Scientist: The target is a CheW-like domain-containing protein from Myxococcota, with this sequence: MSGALLAMSVESLRVGLSVAVVQEIVDRPPSRPLPRAPAHLVGLASLRGAPLPLVDLGVLLSIGALPPREGRAVIAELEGGLRAGFLVSRVHGVIADAKRQRSTAPLDAALRTVTVGEVLSPDGVTLELDPHALFEVSRAC

The starting minibinder is: NNFSDYDYDDPGTLKDQLKFFIKNVPKTKESAKAFIKILFLYYPEQKEEVYKELIEALKDDPNEKIFLEALKEFEEEQRQ

In silico complex, binder last:
């Protein structure tokens, strides 16, 4: 279970996140923008009453903004209560017992900063994202 | 909400959005602190402006004390 990876995609890029940090997956909720927020912070949503930042993973990783009101929100939390909803195009499922290898693909700087490796599957290569690195860049400009 | 098509020529005021969230966040210390954490951790370039606007948005709010206490606790935790 600790090796399991939630597979998702942003546009055509397949990425994965350890299921250990994923709390739930919901349809992209409505949110309200905060003026002059970083471009990747779409706004704040309410999830069961609690405020939740929505982070456009396409913007954060320099792939391209998701179309308005489209996608799913992957709710992730690290130790210490750092929580965010990462907006993705699609969620594909769980890769159990993921066999990881070093990434051999040329990666843009944004992706290289957060990518720890890759996993091969019948659907192709999935880039494994480091959840701590992902949260760190989501908080930085 | 259409953030990617949002017109930044007229983005509205931060104070108005903060008032909306203050009014709609549950009135508990936990929720207030979560909101404050988001503001100061996800707005790193604007901390002084956000602080000023938050204080102004809390003025005359009947739950001002809960949010001010949460802000104090957040600041104490940042020192640790």
């Amino acid at each position: 279970m600790s090796g399991a990876l939630l597979a998702m995609s942003v546009e055509s890029l397949r990425v994965g996140l350890s299921v250990a940090v994923v709390q739930e997956i919901v349809d992209r909720p409505p949110s309200r923008p905060l003026p002059r927020a970083p471009a990747h912070l779409v706004g704040l949503a309410s999830l069961r009453g609690a405020p939740l930042p929505l982070v456009d993973l396409g913007v954060l990783l320099s792939i391209g903004a998701l179309p308005p009101r489209e996608g799913r929100a992957v709710i992730a939390e690290l130790e210490g209560g750092l929580r965010a909803g990462f907006l993705v195009s699609r969620v594909h499922g769980v890769i159990a017992d993921a066999k990881r290898q070093r990434s051999t693909a040329p990666l843009d700087a944004a992706l290289r900063t957060v990518t720890v490796g890759e996993v091969l599957s019948p659907d192709g290569v999935t880039l494994e994202l480091d959840p701590h690195a992902l949260f760190e860049v989501s908080r930085a400009c | 909400n259409n953030f990617s098509d949002y017109d930044y020529d007229d983005p509205g005021t931060l104070k108005d959005q903060l008032k909306f969230f203050i009014k709609n966040v549950p009135k508990t210390k936990e929720s207030a602190k979560a909101f404050i954490k988001i503001l100061f951790l996800y707005y790193p370039e604007q901390k002084e402006e956000v602080y000023k606007e938050l204080i102004e948005a809390l003025k005359d709010d009947p739950n001002e004390k809960i949010f001010l206490e949460a802000l104090k606790e957040f600041e104490e935790e940042q020192r640790q």

Every structure and outcome here is a computed prediction, not a measurement.

The first step is K37V+Y42D in binder helix 2. Lys37 grazes target Gly80, and Tyr42 rests on target Leu41, Pro53, Ser138 and Arg139. Is predicted binding better?

Colleague: No, it's worse, with no reliable pose. Putting a charge against a partly hydrophobic patch is a plausible cause, though K37V could contribute.

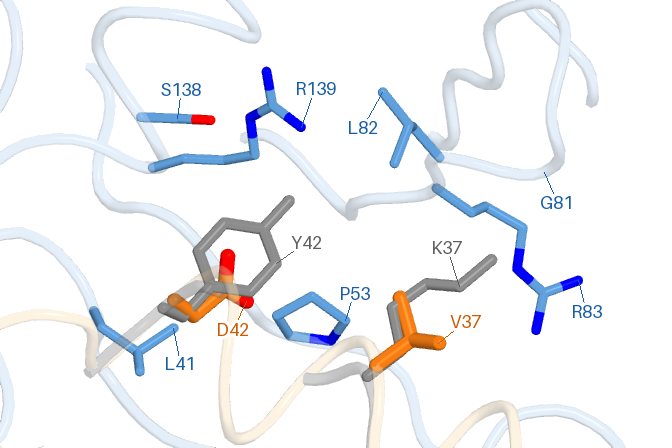
Y42D and K37V near target Leu41, Pro53, Ser138 and Arg139, with old side chains gray, new ones orange and target residues blue. The close-ups each come from a single predicted structure, whose polar contacts are dashed; the text counts only contacts that most of the models share.

Scientist: In N1Q+T13S, both in binder loops, Asn1 has no lasting contact and Thr13 brushes target Pro35. Does modelled binding survive intact?

Colleague: Yes, intact. Gln1 stays free and Ser13 still brushes Pro35, as you might expect of conservative changes at the margins.

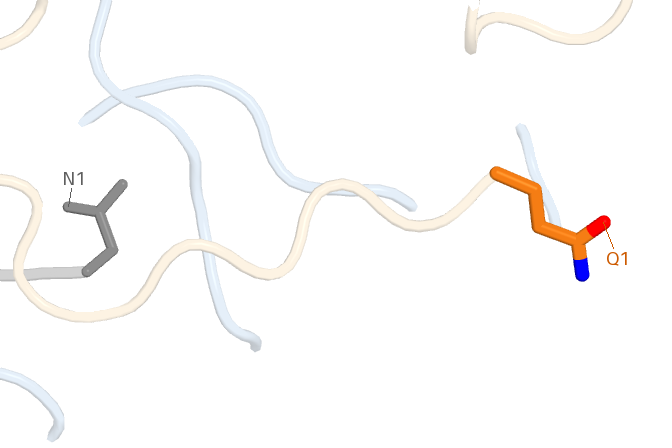
N1Q, with no target residue close enough to draw.

Scientist: Rate L14A+Y42F+P44W: helps, hurts or neutral? Leu14 in helix 1 skims target Leu34 through Arg36, Tyr42 sits as before, and loop residue Pro44 touches target Cys141.

Colleague: It's predicted to help, and becomes the parent sequence. The pose shifts, and Ala14 settles on target Pro35. Phe42 adds target Val55, Trp44 lies against target Arg139, and both hydrogen-bond to target Ala140's backbone. Binder Glu53 replaces Glu49 in a salt bridge with target Arg36. The hydrophobic fit may be better, but no single change can take the credit.

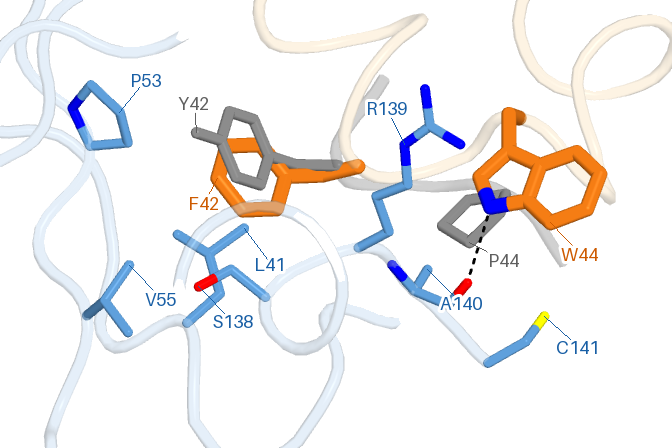
Y42F and P44W beside target Leu41, Pro53, Val55 and Ser138 through Cys141.

Scientist: Phe3, in the binder's opening loop, lies on the target strand at Leu44, Ala45 and Ser46. Is F3L likely to hurt the interaction?

Colleague: Yes, it likely hurts badly, and no convincing pose emerges. Leucine is hydrophobic too, so the strand probably needs a broad, flat ring.

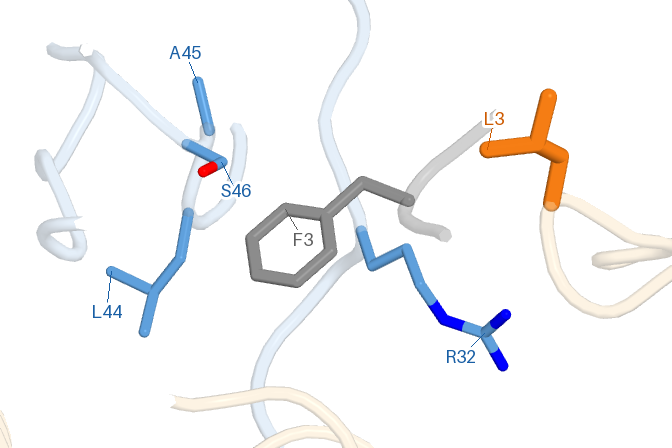
F3L beside target Arg32, Leu44, Ala45 and Ser46.

Scientist: Tyr43 in helix 2 contacts the target loop from Leu34 to Ala37 and hydrogen-bonds to Pro35's backbone. Is Y43L predicted to strengthen or weaken binding?

Colleague: To strengthen it greatly, so it's carried forward. Leu43 touches only target Ala37, while binder Phe42 trades some contacts for target Leu82 and Arg139. The contacts don't explain so large a gain, though the tyrosine may have crowded the loop.

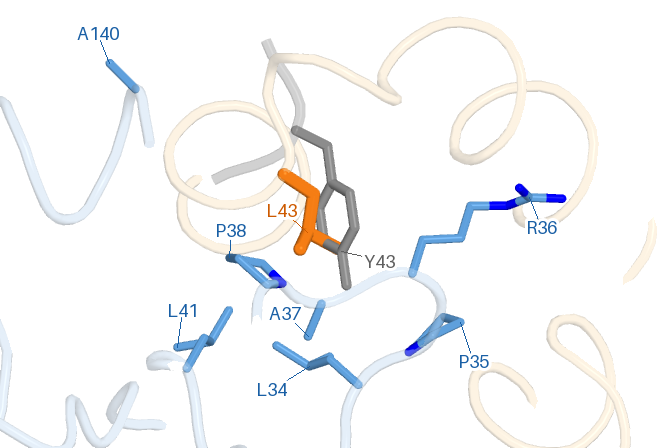
Y43L beside the target loop from Leu34 to Pro38.

Scientist: Phe20 in helix 1 leans on target Arg32. Is predicted binding better after F20Y?

Colleague: Not better; about the same, so the parent sequence stays. Tyr20 also leans on Arg32, and its hydroxyl seems to add nothing.

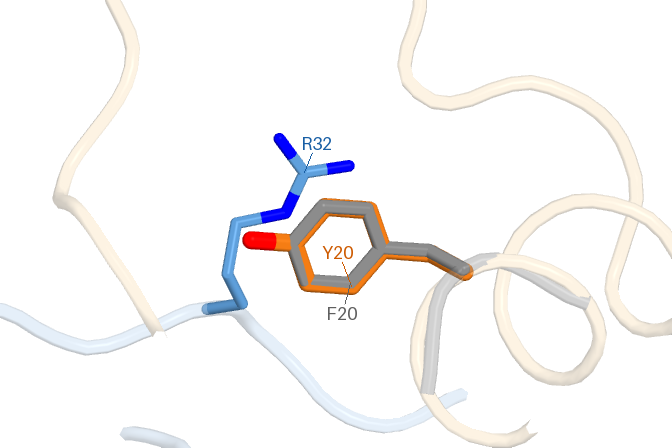
F20Y beside target Arg32.

Scientist: Does modelled binding survive Y8T+Q46W? Both are in binder loops, where Tyr8 has no stable contact and Gln46 touches target Arg36.

Colleague: It survives about unchanged, and neither is kept. Thr8 stays free and Trp46 touches Arg36. Small gains at binder Phe42 and Trp44 bring no evident benefit.

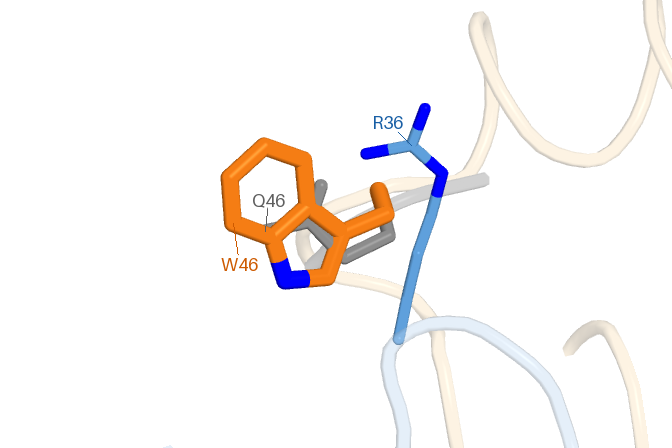
Q46W beside target Arg36.

Scientist: How would you rate Q17Y+L41E+Q46D? Gln17 in helix 1 meets target Pro35, binder Leu41 in helix 2 grazes target Leu82 and Arg139, and Gln46 meets target Arg36.

Colleague: It hurts severely in the prediction, leaving no dependable pose. Tyrosine might crowd Pro35, or glutamate might suit Leu82 poorly, but the effects can't be separated.

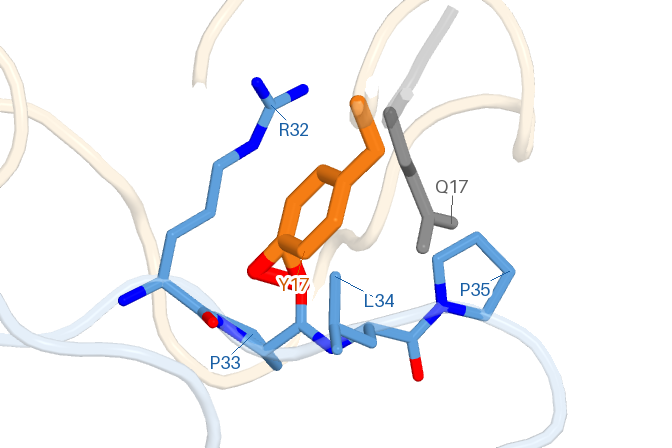
Q17Y beside target Arg32 through Pro35.

Scientist: Could F3Y+S31M hurt the interaction? Phe3 now touches target Arg32 as well as the strand, and binder Ser31 in helix 2 barely reaches target Gly49 and Pro51.

Colleague: No, it should actually help, and it becomes the parent sequence. Tyr3 extends to target Pro30 and Ser31, Met31 reaches target Ala50, and binder Tyr8 picks up target Arg69. Both larger side chains cover more surface, so either could be responsible.

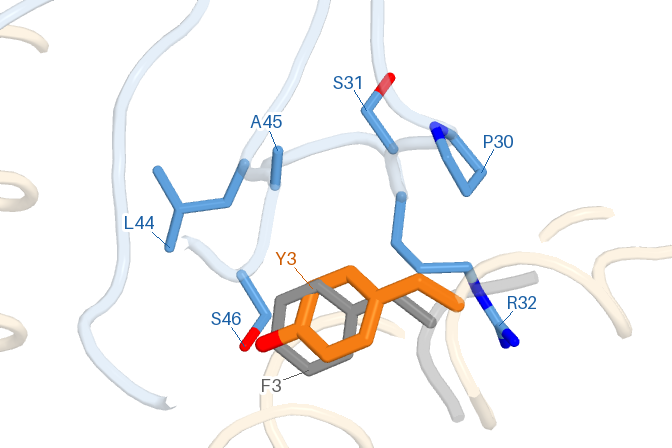
F3Y among target Pro30 through Arg32 and Leu44 through Ser46.

Scientist: Is M31L+F42I predicted to strengthen or weaken binding? Met31 touches target Ala50, and Phe42 spans target Leu41, Pro53, Leu82, Phe135 and Ser138.

Colleague: To weaken it sharply. Leu31 keeps Ala50, but Ile42 retains only Pro53 and Leu82. That points to position 42, where isoleucine probably can't fill the space a ring does.

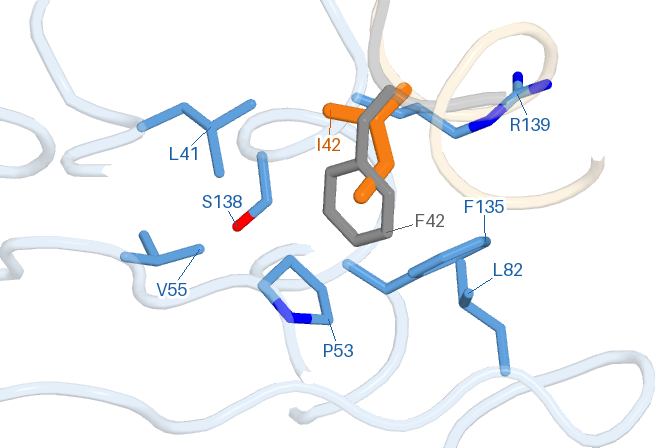
F42I among target Leu41, Pro53, Leu82, Phe135 and Ser138.

Scientist: Lys37 now hydrogen-bonds to target Gly80's backbone, and binder Leu41's backbone bonds to target Arg139. Is predicted binding better after K37A+L41P?

Colleague: No, it's far worse, without a trustworthy pose. Alanine can't make lysine's bond, and proline lacks the amide hydrogen a helix relies on. Either could be damaging.

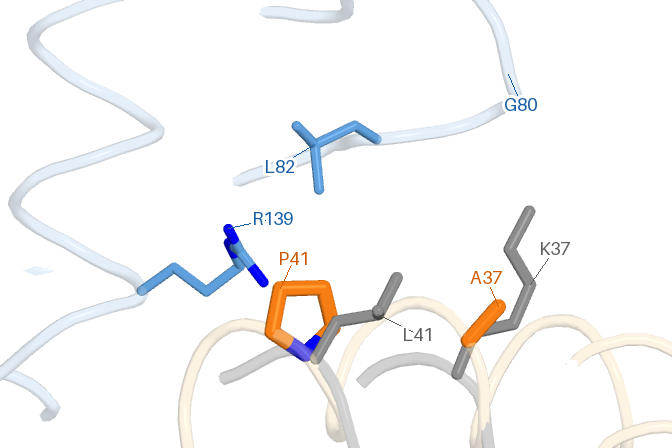
L41P and K37A near target Gly80, Leu82 and Arg139.

Scientist: Glu53 in helix 3 holds the salt bridge to target Arg36. Does modelled binding come through E53G intact?

Colleague: No, it weakens greatly. Gly53 loses touch with the target, and although binder Glu49 takes over the bridge, Tyr3 and Tyr8 lose contacts. The replacement bridge may hold the pose less well, or glycine may loosen the helix.

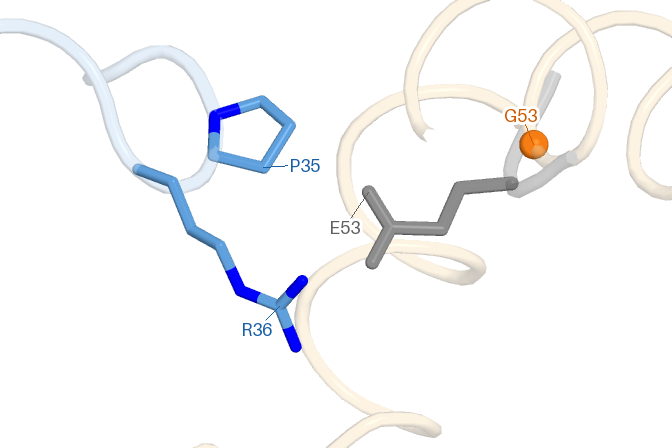
E53G near target Pro35 and Arg36.

Scientist: Rate F21Y+A34L. Phe21 in helix 1 contacts target Arg32, Pro33, Leu34 and Leu44, and Ala34 in helix 2 touches target Pro51.

Colleague: It's predicted to help, and both are carried forward. Tyr21 hydrogen-bonds to the backbone of target Arg32 and Pro33, binder Leu34 stays on Pro51, and Tyr3 gains a backbone bond to Arg32. Unlike at position 20, this hydroxyl appears to find partners, though the larger leucine may also contribute.

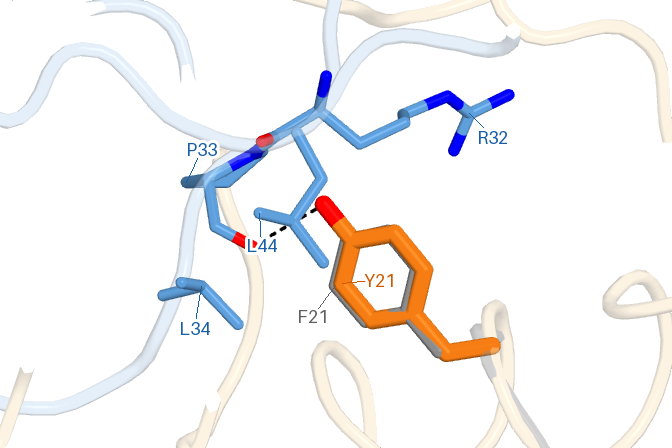
F21Y beside target Arg32, Pro33, Leu34 and Leu44.

Scientist: Is S4R+A14G+F42Y likely to hurt? Ser4 in the opening loop touches target Pro30, Ala14 touches target Pro35, and Phe42 contacts target Leu41, Pro53, Phe135 and Ser138.

Colleague: Yes, it likely hurts a great deal, and the pose becomes uncertain. Arginine could be repelled near target Arg32, glycine could loosen helix 1, or the hydroxyl could fit poorly. The starting design accommodated Tyr42, so I wouldn't blame that alone.

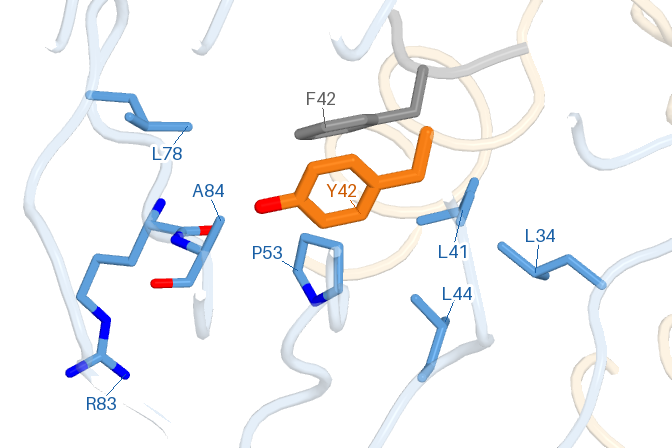
F42Y among target Leu34, Leu41, Leu44, Pro53 and Leu78.

Scientist: Tyr8 rests on target Arg69. Is Y8L predicted to strengthen or weaken binding?

Colleague: Neither; it stays about the same and isn't kept. Leu8 makes no lasting contact, which suggests that touching Arg69 matters little.

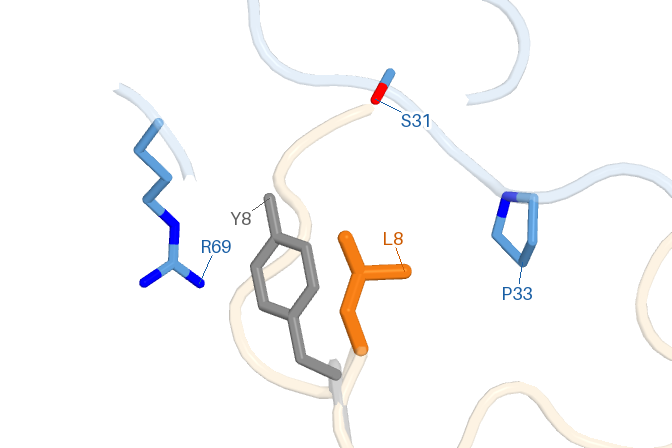
Y8L near target Ser31, Pro33 and Arg69.

Scientist: Is predicted binding better after Y3F+L34K? Tyr3 covers target Pro30, Arg32 and the strand, with a backbone bond to Arg32, and binder Leu34 sits on target Pro51.

Colleague: No, it's much worse. Phe3 keeps the strand and reaches Pro51 but leaves Pro30 and Arg32, and binder Asn2, Ser4 and Tyr6 also lose contacts. Lys34 still touches Pro51. Tyrosine may help seat the opening loop, though a charge on that nonpolar proline could also be costly.

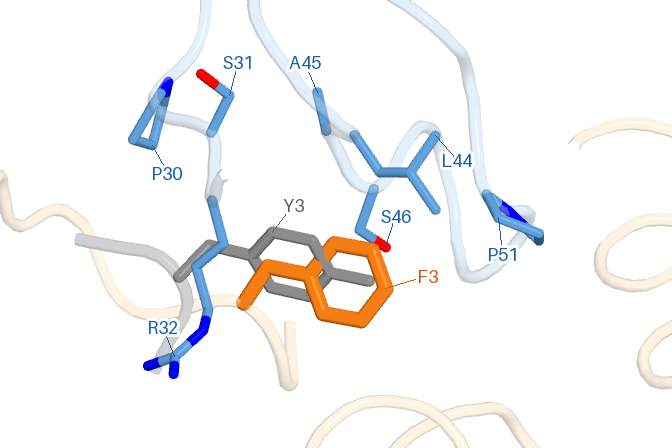
Y3F near target Pro30 through Arg32, Leu44 through Ser46, and Pro51.

Scientist: Which design comes out best overall?

Colleague: The one carrying F3Y+L14A+F21Y+S31M+A34L+Y42F+Y43L+P44W. It has a confidently modelled interface and is predicted to bind far better than the start: NNYSDYDYDDPGTAKDQLKFYIKNVPKTKEMAKLFIKILFLFLWEQKEEVYKELIEALKDDPNEKIFLEALKEFEEEQRQ

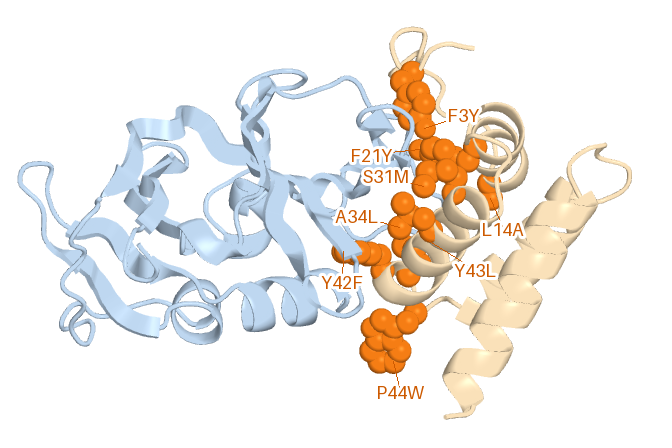
The final complex, with the target pale blue, the binder pale orange and side chains that differ from the start as orange spheres.

Scientist: So what does this target want from a binder?

Colleague: The predictions favor aromatic rings at three binder positions: Tyr3 over the target's Leu44 to Ser46 strand, Tyr21 bonding to the backbone of target Arg32 and Pro33, and Phe42 among target Leu41, Pro53 and Phe135. They favor leucine over tyrosine at 43, and keeping Glu53 opposite target Arg36. Binder Met31, Leu34 and Ile38 provide nonpolar cover around target Pro51, and Ala14 meets target Pro35, though none was varied alone. Positions 1, 8, 13 and 20 look tolerant of the changes tried.

Avoid leucine at 3 and glycine at 53. On the weaker evidence of combined changes, also avoid losing the ring at 42 or the lysine at 37, putting charges at 34 or 41, and placing proline or glycine in the contacting helices.